# Fitting a minibinder to a bacterial RNA pseudouridylate synthase

How can a small helical protein grip a surface that mixes positive charges, exposed backbone and nonpolar patches? This site on a bacterial RNA pseudouridylate synthase poses that problem. Burying a polar group costs it its water, while a nonpolar group helps only where it fits.

The target sequence is: MKTEILYEDKAIAVIYKPAGLATQTARTGEPDAVSELKNHLYRANQSAVGSCGLSAPYLGVIHRLDQPVEGLLVFAKNGKAAAALSGQLQKQKEGSFSKRYYAVLCGQPAERTGKLIHKLYRDNAGRAVILEETSEAGDCFGARRAVLRYEILETCEELALADIRIETGRFHQIRAQMAYAGTPILGDRKYGNEESEETARRYHIWSTALCAYRLEFVHPVTGEKMSFRIKPRGGAFSFFSQL

The 94-residue starting binder is: SKEEREELIEEFMDLVEELQRYYEKKDDEELKEYIERMKDFVEDMEEALENGDEEKVYRLLEKLQNLFMEIGQDYGEDEIAERFIEVFARFADL

Predicted starting complex, target first:
Amino acid sequence: MKTEILYEDKAIAVIYKPAGLATQTARTGEPDAVSELKNHLYRANQSAVGSCGLSAPYLGVIHRLDQPVEGLLVFAKNGKAAAALSGQLQKQKEGSFSKRYYAVLCGQPAERTGKLIHKLYRDNAGRAVILEETSEAGDCFGARRAVLRYEILETCEELALADIRIETGRFHQIRAQMAYAGTPILGDRKYGNEESEETARRYHIWSTALCAYRLEFVHPVTGEKMSFRIKPRGGAFSFFSQL
Amino acid sequence: SKEEREELIEEFMDLVEELQRYYEKKDDEELKEYIERMKDFVEDMEEALENGDEEKVYRLLEKLQNLFMEIGQDYGEDEIAERFIEVFARFADL
């Protein structure tokens, strides 16, 4: 099992997803985190399946990470937990469900802290396209608001370590917004540019240096505040001392 | 109650049909296939409820929720997503 279970009870499971593993894929026979966790639940005794336990185990997907992105995910083990966690996620701005990311950026933003507000849509080629918030063209493409905040924690030559919060969870949001701002994520082959690809080769970084390192939410049954934190495992993060 | 679940299943179908109308013009075969599968899941849920097969209703609900989350983040409107979560929460509370 490529995923690691960090916490599990009757209502939820919190895992670490490695870079390169999809959260959920429709492709038959391809591995994903959902399938691995369902197999784990199937092999566990019936107490792990709860009241629905006489057949296939329930596993509700609350949020996703892109395939190349590592980090924390929470899953629901029953419908009531899924509804509660999904409701918290819809209100991320209000703080009960909080995700934080470390990213290694190619380039240094002009400001140590920043807020990026854009419109984002997914094109037919599967790319996230960023438009200015005021763009009228976005309405034709069904573009949706995307909001991200960052703080630069440390710099190393042309690289910057960023702590990132998102207020929205759009497709490829962090990767696309940082690239549009002129500081693509190191090792991102989809949203990089010629300079960032050259930098990735020089540092020997072949995976997207983005990690969902901190996950906080309210437990859907007990109401307890839950907090999980990990160290990023991607090689690019070893360039920085604050981790 | 069963009657409340039947009303909520009807609301799920309304949401899927609204999603279909929203994306009807996109000429995206994968999205079109996903929407047809969602319609099939909701219809099967209605049939399972009529037959008293509550376990099958919950399994189909899981499939619907997971498929909706897959395409809702990529293609969906925030308003449709919020409404889906509200209907799902009411169903799960029964």

Nothing here is measured: all structures and effects on binding are a model's predictions. Each round alters the incumbent, the best design so far, and every swap is in the binder.

## 1. A92→V

A92, in helix 4, grazes target G79 and K80. Does A92→V strengthen predicted binding?

No, it weakens it, and the starting design stays. The model cannot place the variant reliably. Valine's branched side chain may crowd the target or suit the helix less well.

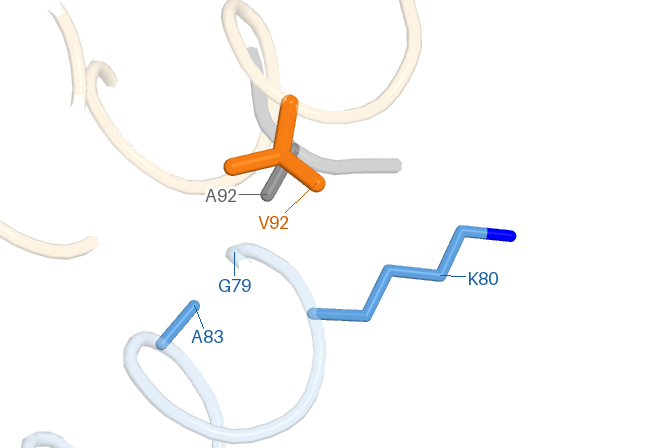
A92→V near target G79, K80 and A83, with the old side chain gray, the new one orange and target residues blue. Throughout, dashed lines are the polar contacts of just the one model drawn; the text counts only contacts that most of the models share.

## 2. E62→L and F88→W

E62, in helix 3, forms a salt bridge with target K38, rests on target Y58 and hydrogen-bonds to the L59 backbone. F88, in helix 4, covers target G79, A82 and A83. How should this variant rank against the incumbent?

Below it in predicted binding, with no dependable pose. Leucine cannot make glutamate's polar bonds and tryptophan may be too large, but either swap could be responsible.

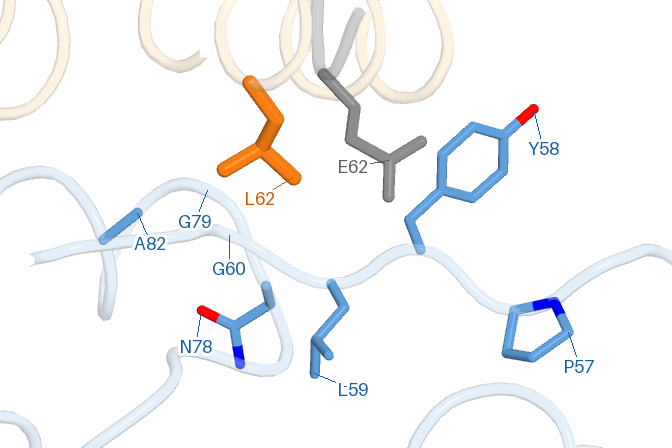
E62→L near target Y58, L59 and G60.

## 3. E82→K

E82, in helix 4, lies against target Q90. If built, would the E82→K variant beat the incumbent?

Probably not; it is predicted to fall short, and its placement becomes uncertain. Reversing the charge near target K91 may introduce repulsion.

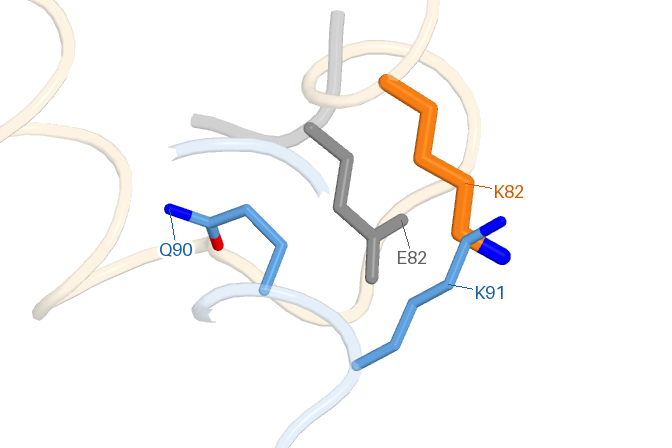
E82→K near target Q90 and K91.

## 4. E70→Q and A81→S

E70, in helix 3, hydrogen-bonds to target Q24 and, through its backbone, to R64. A81, in helix 4, brushes target Q90. Do these swaps strengthen predicted binding?

Yes, greatly, and this variant becomes the incumbent. Both new residues touch those same partners only lightly, while binder K26 gains a hydrogen bond to the target's R122 backbone. The contacts do not explain so large a gain, and neither swap can be credited alone.

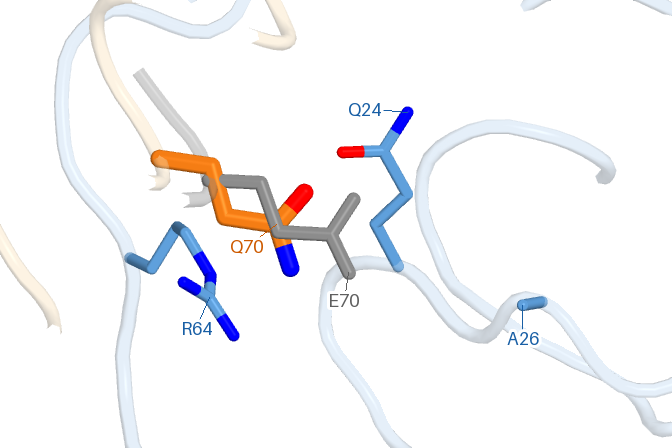
E70→Q near target Q24, A26 and R64.

## 5. F88→G

F88 lays its ring across target G79, A82 and A83. Where should F88→G rank against the incumbent?

Far below it in predicted binding, with no trustworthy pose. Those small target residues offer a shallow nonpolar surface that glycine cannot cover. Glycine may also loosen helix 4.

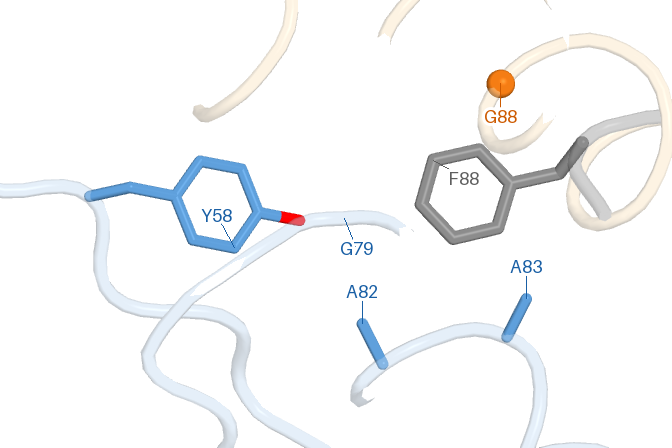
F88→G near target G79, A82 and A83.

## 6. E55→L and D74→L

In helix 3, E55 rests on target S55, while D74 forms salt bridges with target R64 and R122 and touches F171. Would a binder with both leucines beat the incumbent?

Probably not; it is predicted to fall far short. L55 makes no steady contact, and L74 keeps only target F171. Binder D27 also loses its backbone bond to target N124. The lost salt bridges are the likeliest cause, though the pairing prevents a firm assignment.

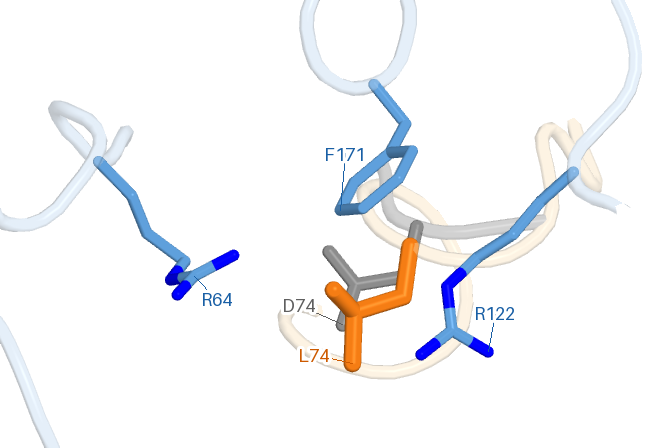
D74→L near target R64, R122 and F171.

## 7. K26→R and G76→N

Both positions lie in loops. K26 hydrogen-bonds to the target's R122 backbone, and G76 uses its own backbone to bond to target R144. Do these swaps strengthen predicted binding?

Yes, and both are carried forward. R26 bonds to target N124 and the backbones of R122 and F141. N76 bonds to the backbones of target L120 and F171 and lies against R144 and R170. Either richer polar network could explain the gain.

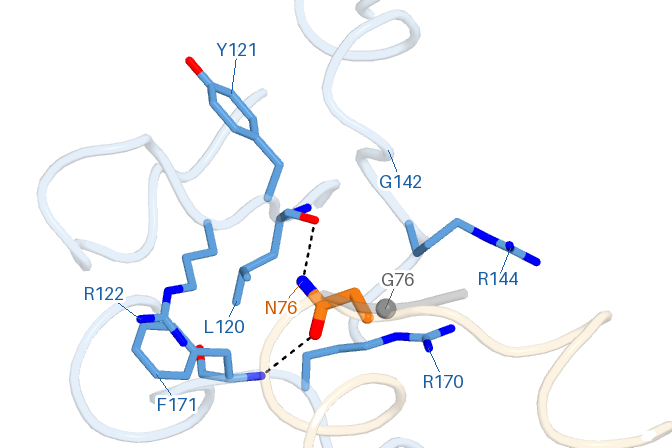
G76→N near target L120, R144, R170 and F171.

## 8. Y58→V

The binder's Y58, in helix 3, packs against the target's own Y58 and hydrogen-bonds to the target's G79 backbone. How should Y58→V rank?

Level with the incumbent in predicted binding, so tyrosine stays. Valine keeps the packing but loses the hydrogen bond, which suggests that bond is worth little.

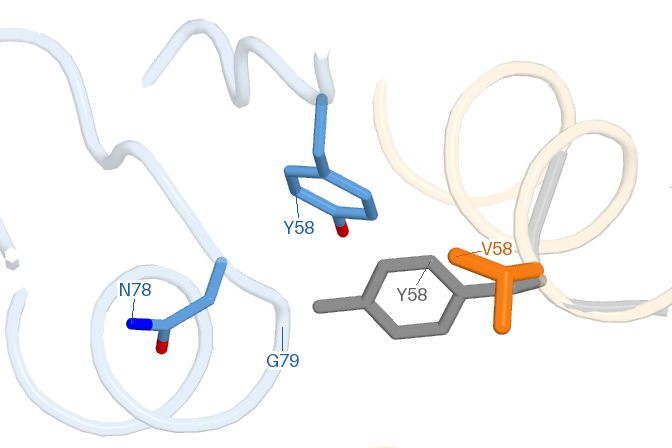
Y58→V near target Y58, N78 and G79.

## 9. Q65→F

Q65, in helix 3, hydrogen-bonds to the target's V61 backbone. Assuming Q65→F were built, would it beat the incumbent?

Most likely, yes: predicted binding improves, and it becomes the incumbent. The ring settles against target G60, I62, A82 and S86. Burying this largely nonpolar patch apparently repays the lost hydrogen bond.

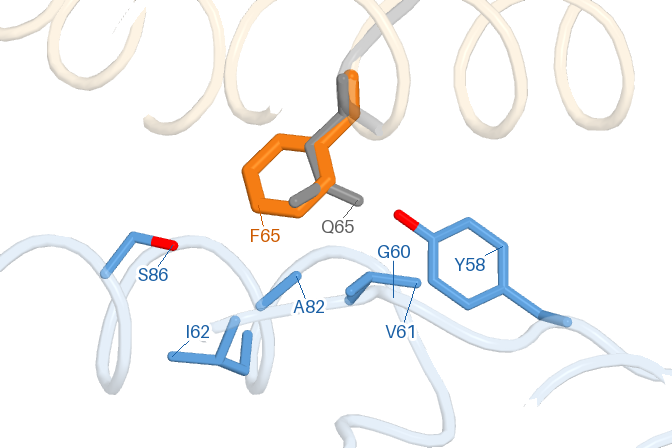
Q65→F near target G60, I62, A82 and S86.

## 10. D78→K and E82→L

In helix 4, D78 forms a salt bridge with target R170, and E82 now only skims target Q90. Do these swaps strengthen predicted binding?

No, it gets much weaker. L82 packs against target Q90, which K78 merely grazes. The R170 bridge disappears, as does the one between binder D74 and target R64. Replacing an acid with a base beside arginines probably hurts, although leucine may share the blame.

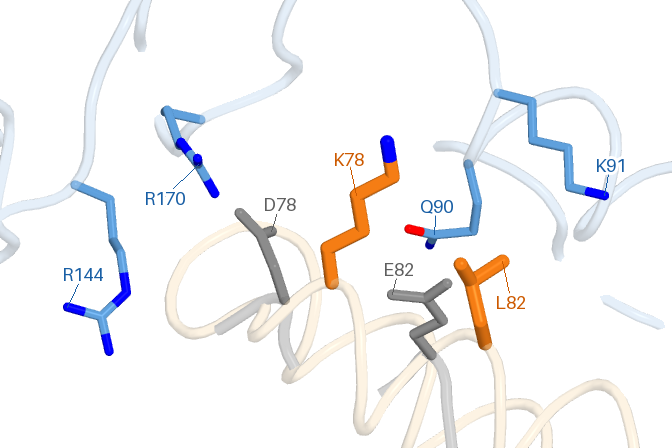
D78→K and E82→L near target Q90, R144 and R170.

## 11. Y58→T

The binder's Y58 still leans on the target's Y58. Where should Y58→T rank against the incumbent?

About level in predicted binding, and the incumbent stays. Threonine hardly reaches the target ring. Together with the valine result, this suggests the position contributes little.

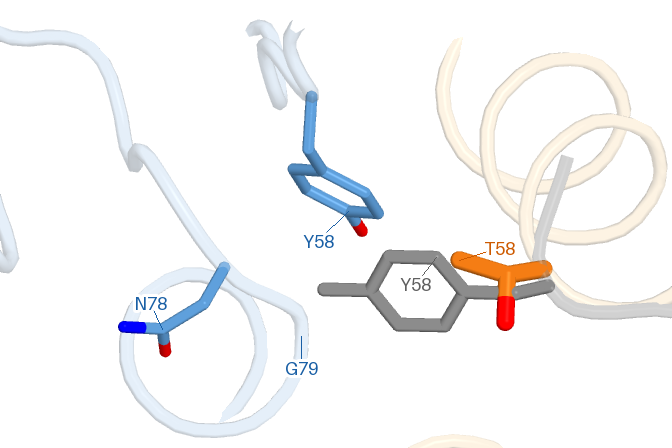
Y58→T near target Y58, N78 and G79.

## 12. E62→R and S81→D

E62 pairs with target K38 and contacts Y58 and the L59 backbone there. S81 lightly touches target Q90. Would this variant outdo the incumbent?

Probably not; predicted binding falls far short. R62 keeps only target Y58, D81 remains peripheral, and binder Y58, F65 and N66 each lose packing. Arginine facing target K38 plausibly disturbs helix 3, though an effect of D81 cannot be excluded.

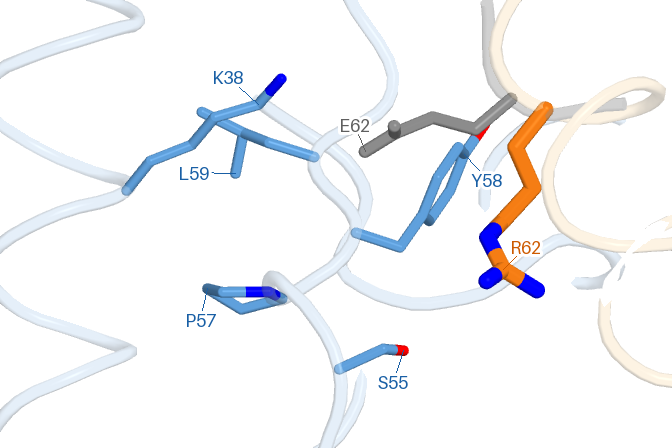
E62→R near target K38, Y58 and L59.

## 13. R26→K

R26 hydrogen-bonds to the backbones of target R122 and F141. Does restoring lysine with R26→K strengthen predicted binding?

No, it stays about the same, and arginine is retained. Lysine keeps only the bond to target R122. Since arginine's extra reach seems dispensable, G76→N probably supplied most of the gain in round 7.

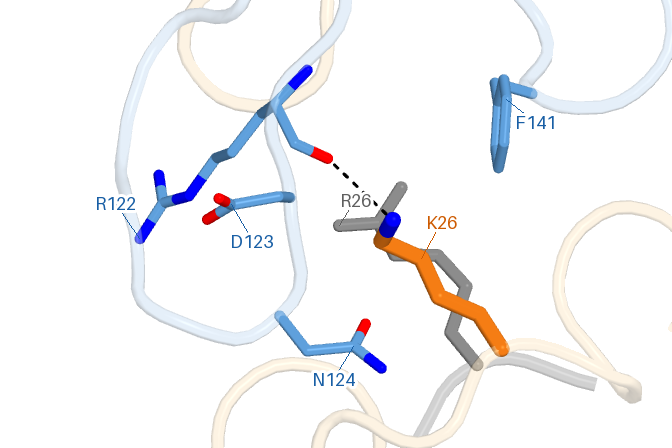
R26→K near target R122, N124 and F141.

## 14. D78→Y

D78 holds its salt bridge with target R170. How should D78→Y rank against the incumbent?

Far below it in predicted binding. Tyrosine hydrogen-bonds to target R170 and packs against it, but is uncharged. With lysine also faring poorly in round 10, this position appears to need a compact acid.

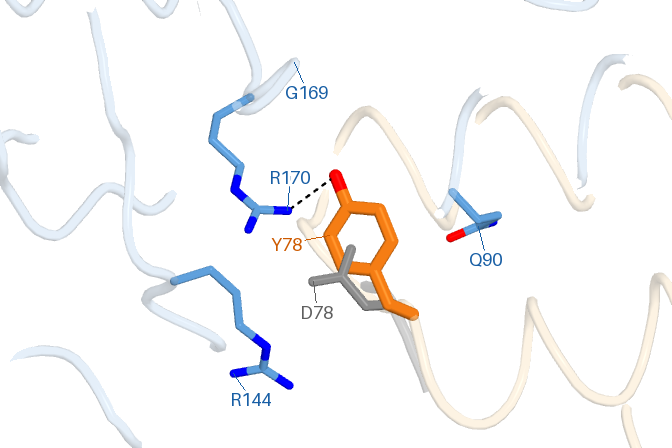
D78→Y near target R144 and R170.

## 15. N66→I and Y75→Q

In helix 3, N66 hydrogen-bonds to the backbones of target L59 and V61 and packs against V61. Y75 rests on target R122. If built, would this variant beat the incumbent?

Probably not; it is predicted to fall far short, and no reliable pose emerges. Isoleucine's side chain cannot satisfy backbone polar groups, and glutamine offers arginine no ring to lie against. Either loss could matter.

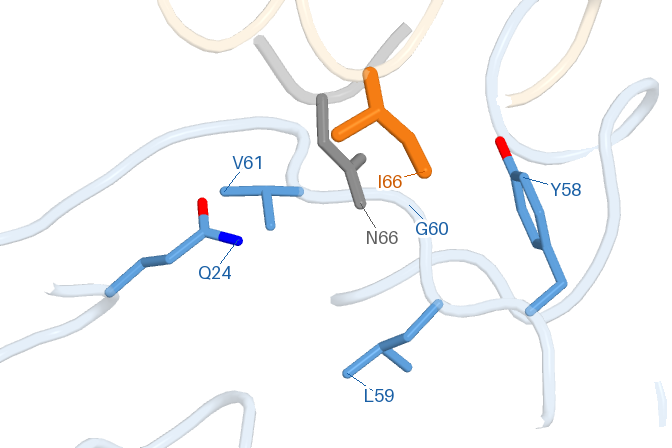
N66→I near target L59, G60 and V61.

## 16. Q73→I

Q73, in helix 3, hydrogen-bonds to the target's I62 backbone. Does Q73→I strengthen predicted binding?

No, it weakens it sharply, despite a new salt bridge between binder E30 and target R122. Isoleucine only brushes target I62, H63, R64, G169 and F171. Unlike F65, it seems to surrender a backbone bond without gaining snug packing.

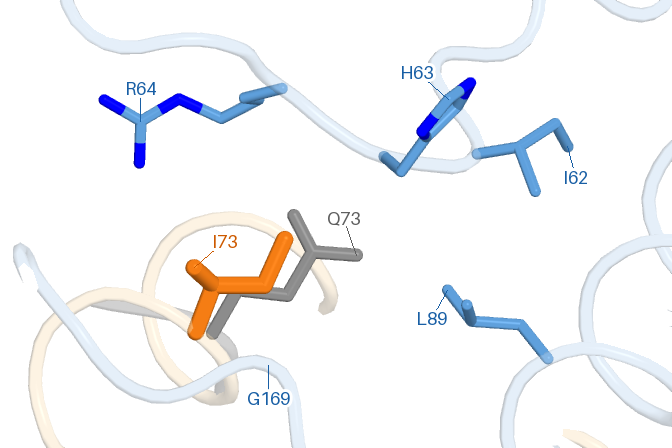
Q73→I near target I62, H63 and R64.

## 17. E55→K and I85→V

E55 makes only faint contact with target L54 and S55. I85, in helix 4, packs against target S86 and Q90. Where should this variant rank?

Level with the incumbent in predicted binding, so neither swap is kept. K55 bonds to the target's G53 backbone, and V85 preserves isoleucine's contacts. Both positions look tolerant, unless opposing effects cancel.

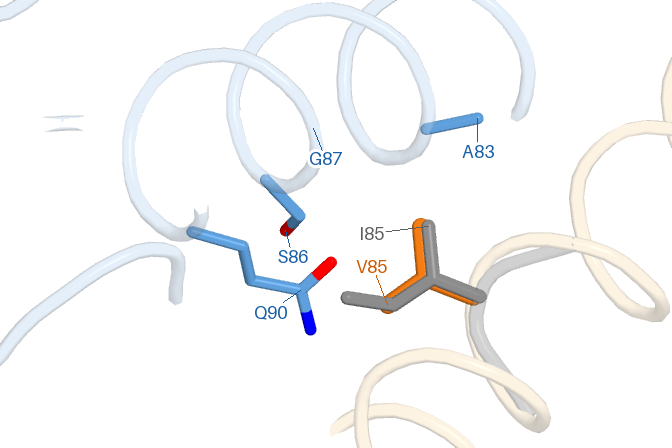
I85→V near target S86 and Q90.

## 18. Q73→E and E82→L

Q73 bonds to the target's I62 backbone, and E82 sits loosely by target Q90. Would a binder with these swaps beat the incumbent?

Probably not; it is predicted to fall short. E73 gains a salt bridge with target R64 but loses the backbone bond, and L82 packs against target Q90. As with isoleucine, losing glutamine's hydrogen-bond donor may be the cost, though L82 could contribute.

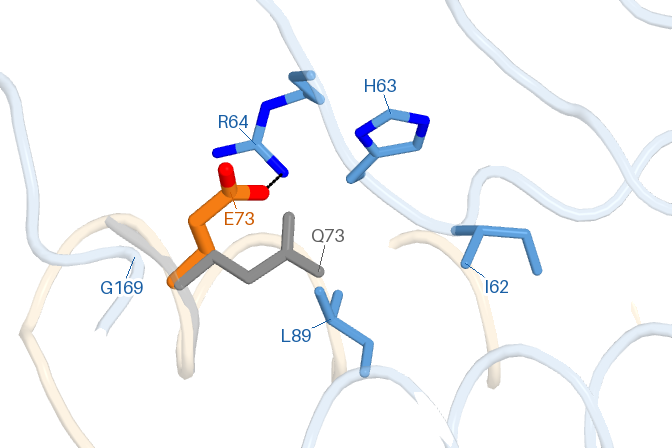
Q73→E near target I62, H63 and R64.

## What this target wants from a binder

The best design is the incumbent from round 9, carrying K26→R, Q65→F, E70→Q, G76→N and A81→S. It has a confidently modelled interface and is predicted to bind far better than the start.

Its sequence is: SKEEREELIEEFMDLVEELQRYYEKRDDEELKEYIERMKDFVEDMEEALENGDEEKVYRLLEKLFNLFMQIGQDYNEDEISERFIEVFARFADL

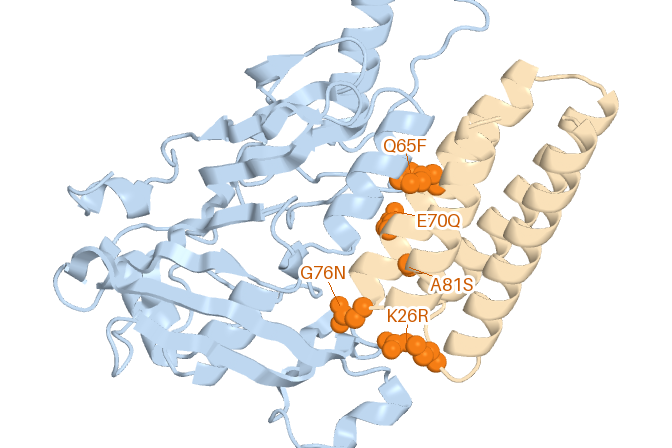
The final complex, with the target pale blue, the binder pale orange and side chains that differ from the start as orange spheres.

The predictions favor nonpolar packing around target G79, A82 and S86, with phenylalanine at binder positions 65 and 88 and a small alanine at 92. They favor acids facing the target's positive charges: D78 at R170 and, on evidence from paired swaps, E62 at K38 and D74 at R64 and R122. Exposed target backbone appears best met by amides, most clearly Q73 and probably N76 and N66. The binder's Q70 and S81 are worth keeping together, although their predicted benefit is unexplained.

Binder position 58 tolerates smaller residues, 26 accepts lysine or arginine, and 55 and 85 appear to allow some change. The predictions argue against removing the paired acids, placing lysine at 82, stripping the ring from 88, or trading a backbone hydrogen bond for a nonpolar side chain that finds no surface to fit.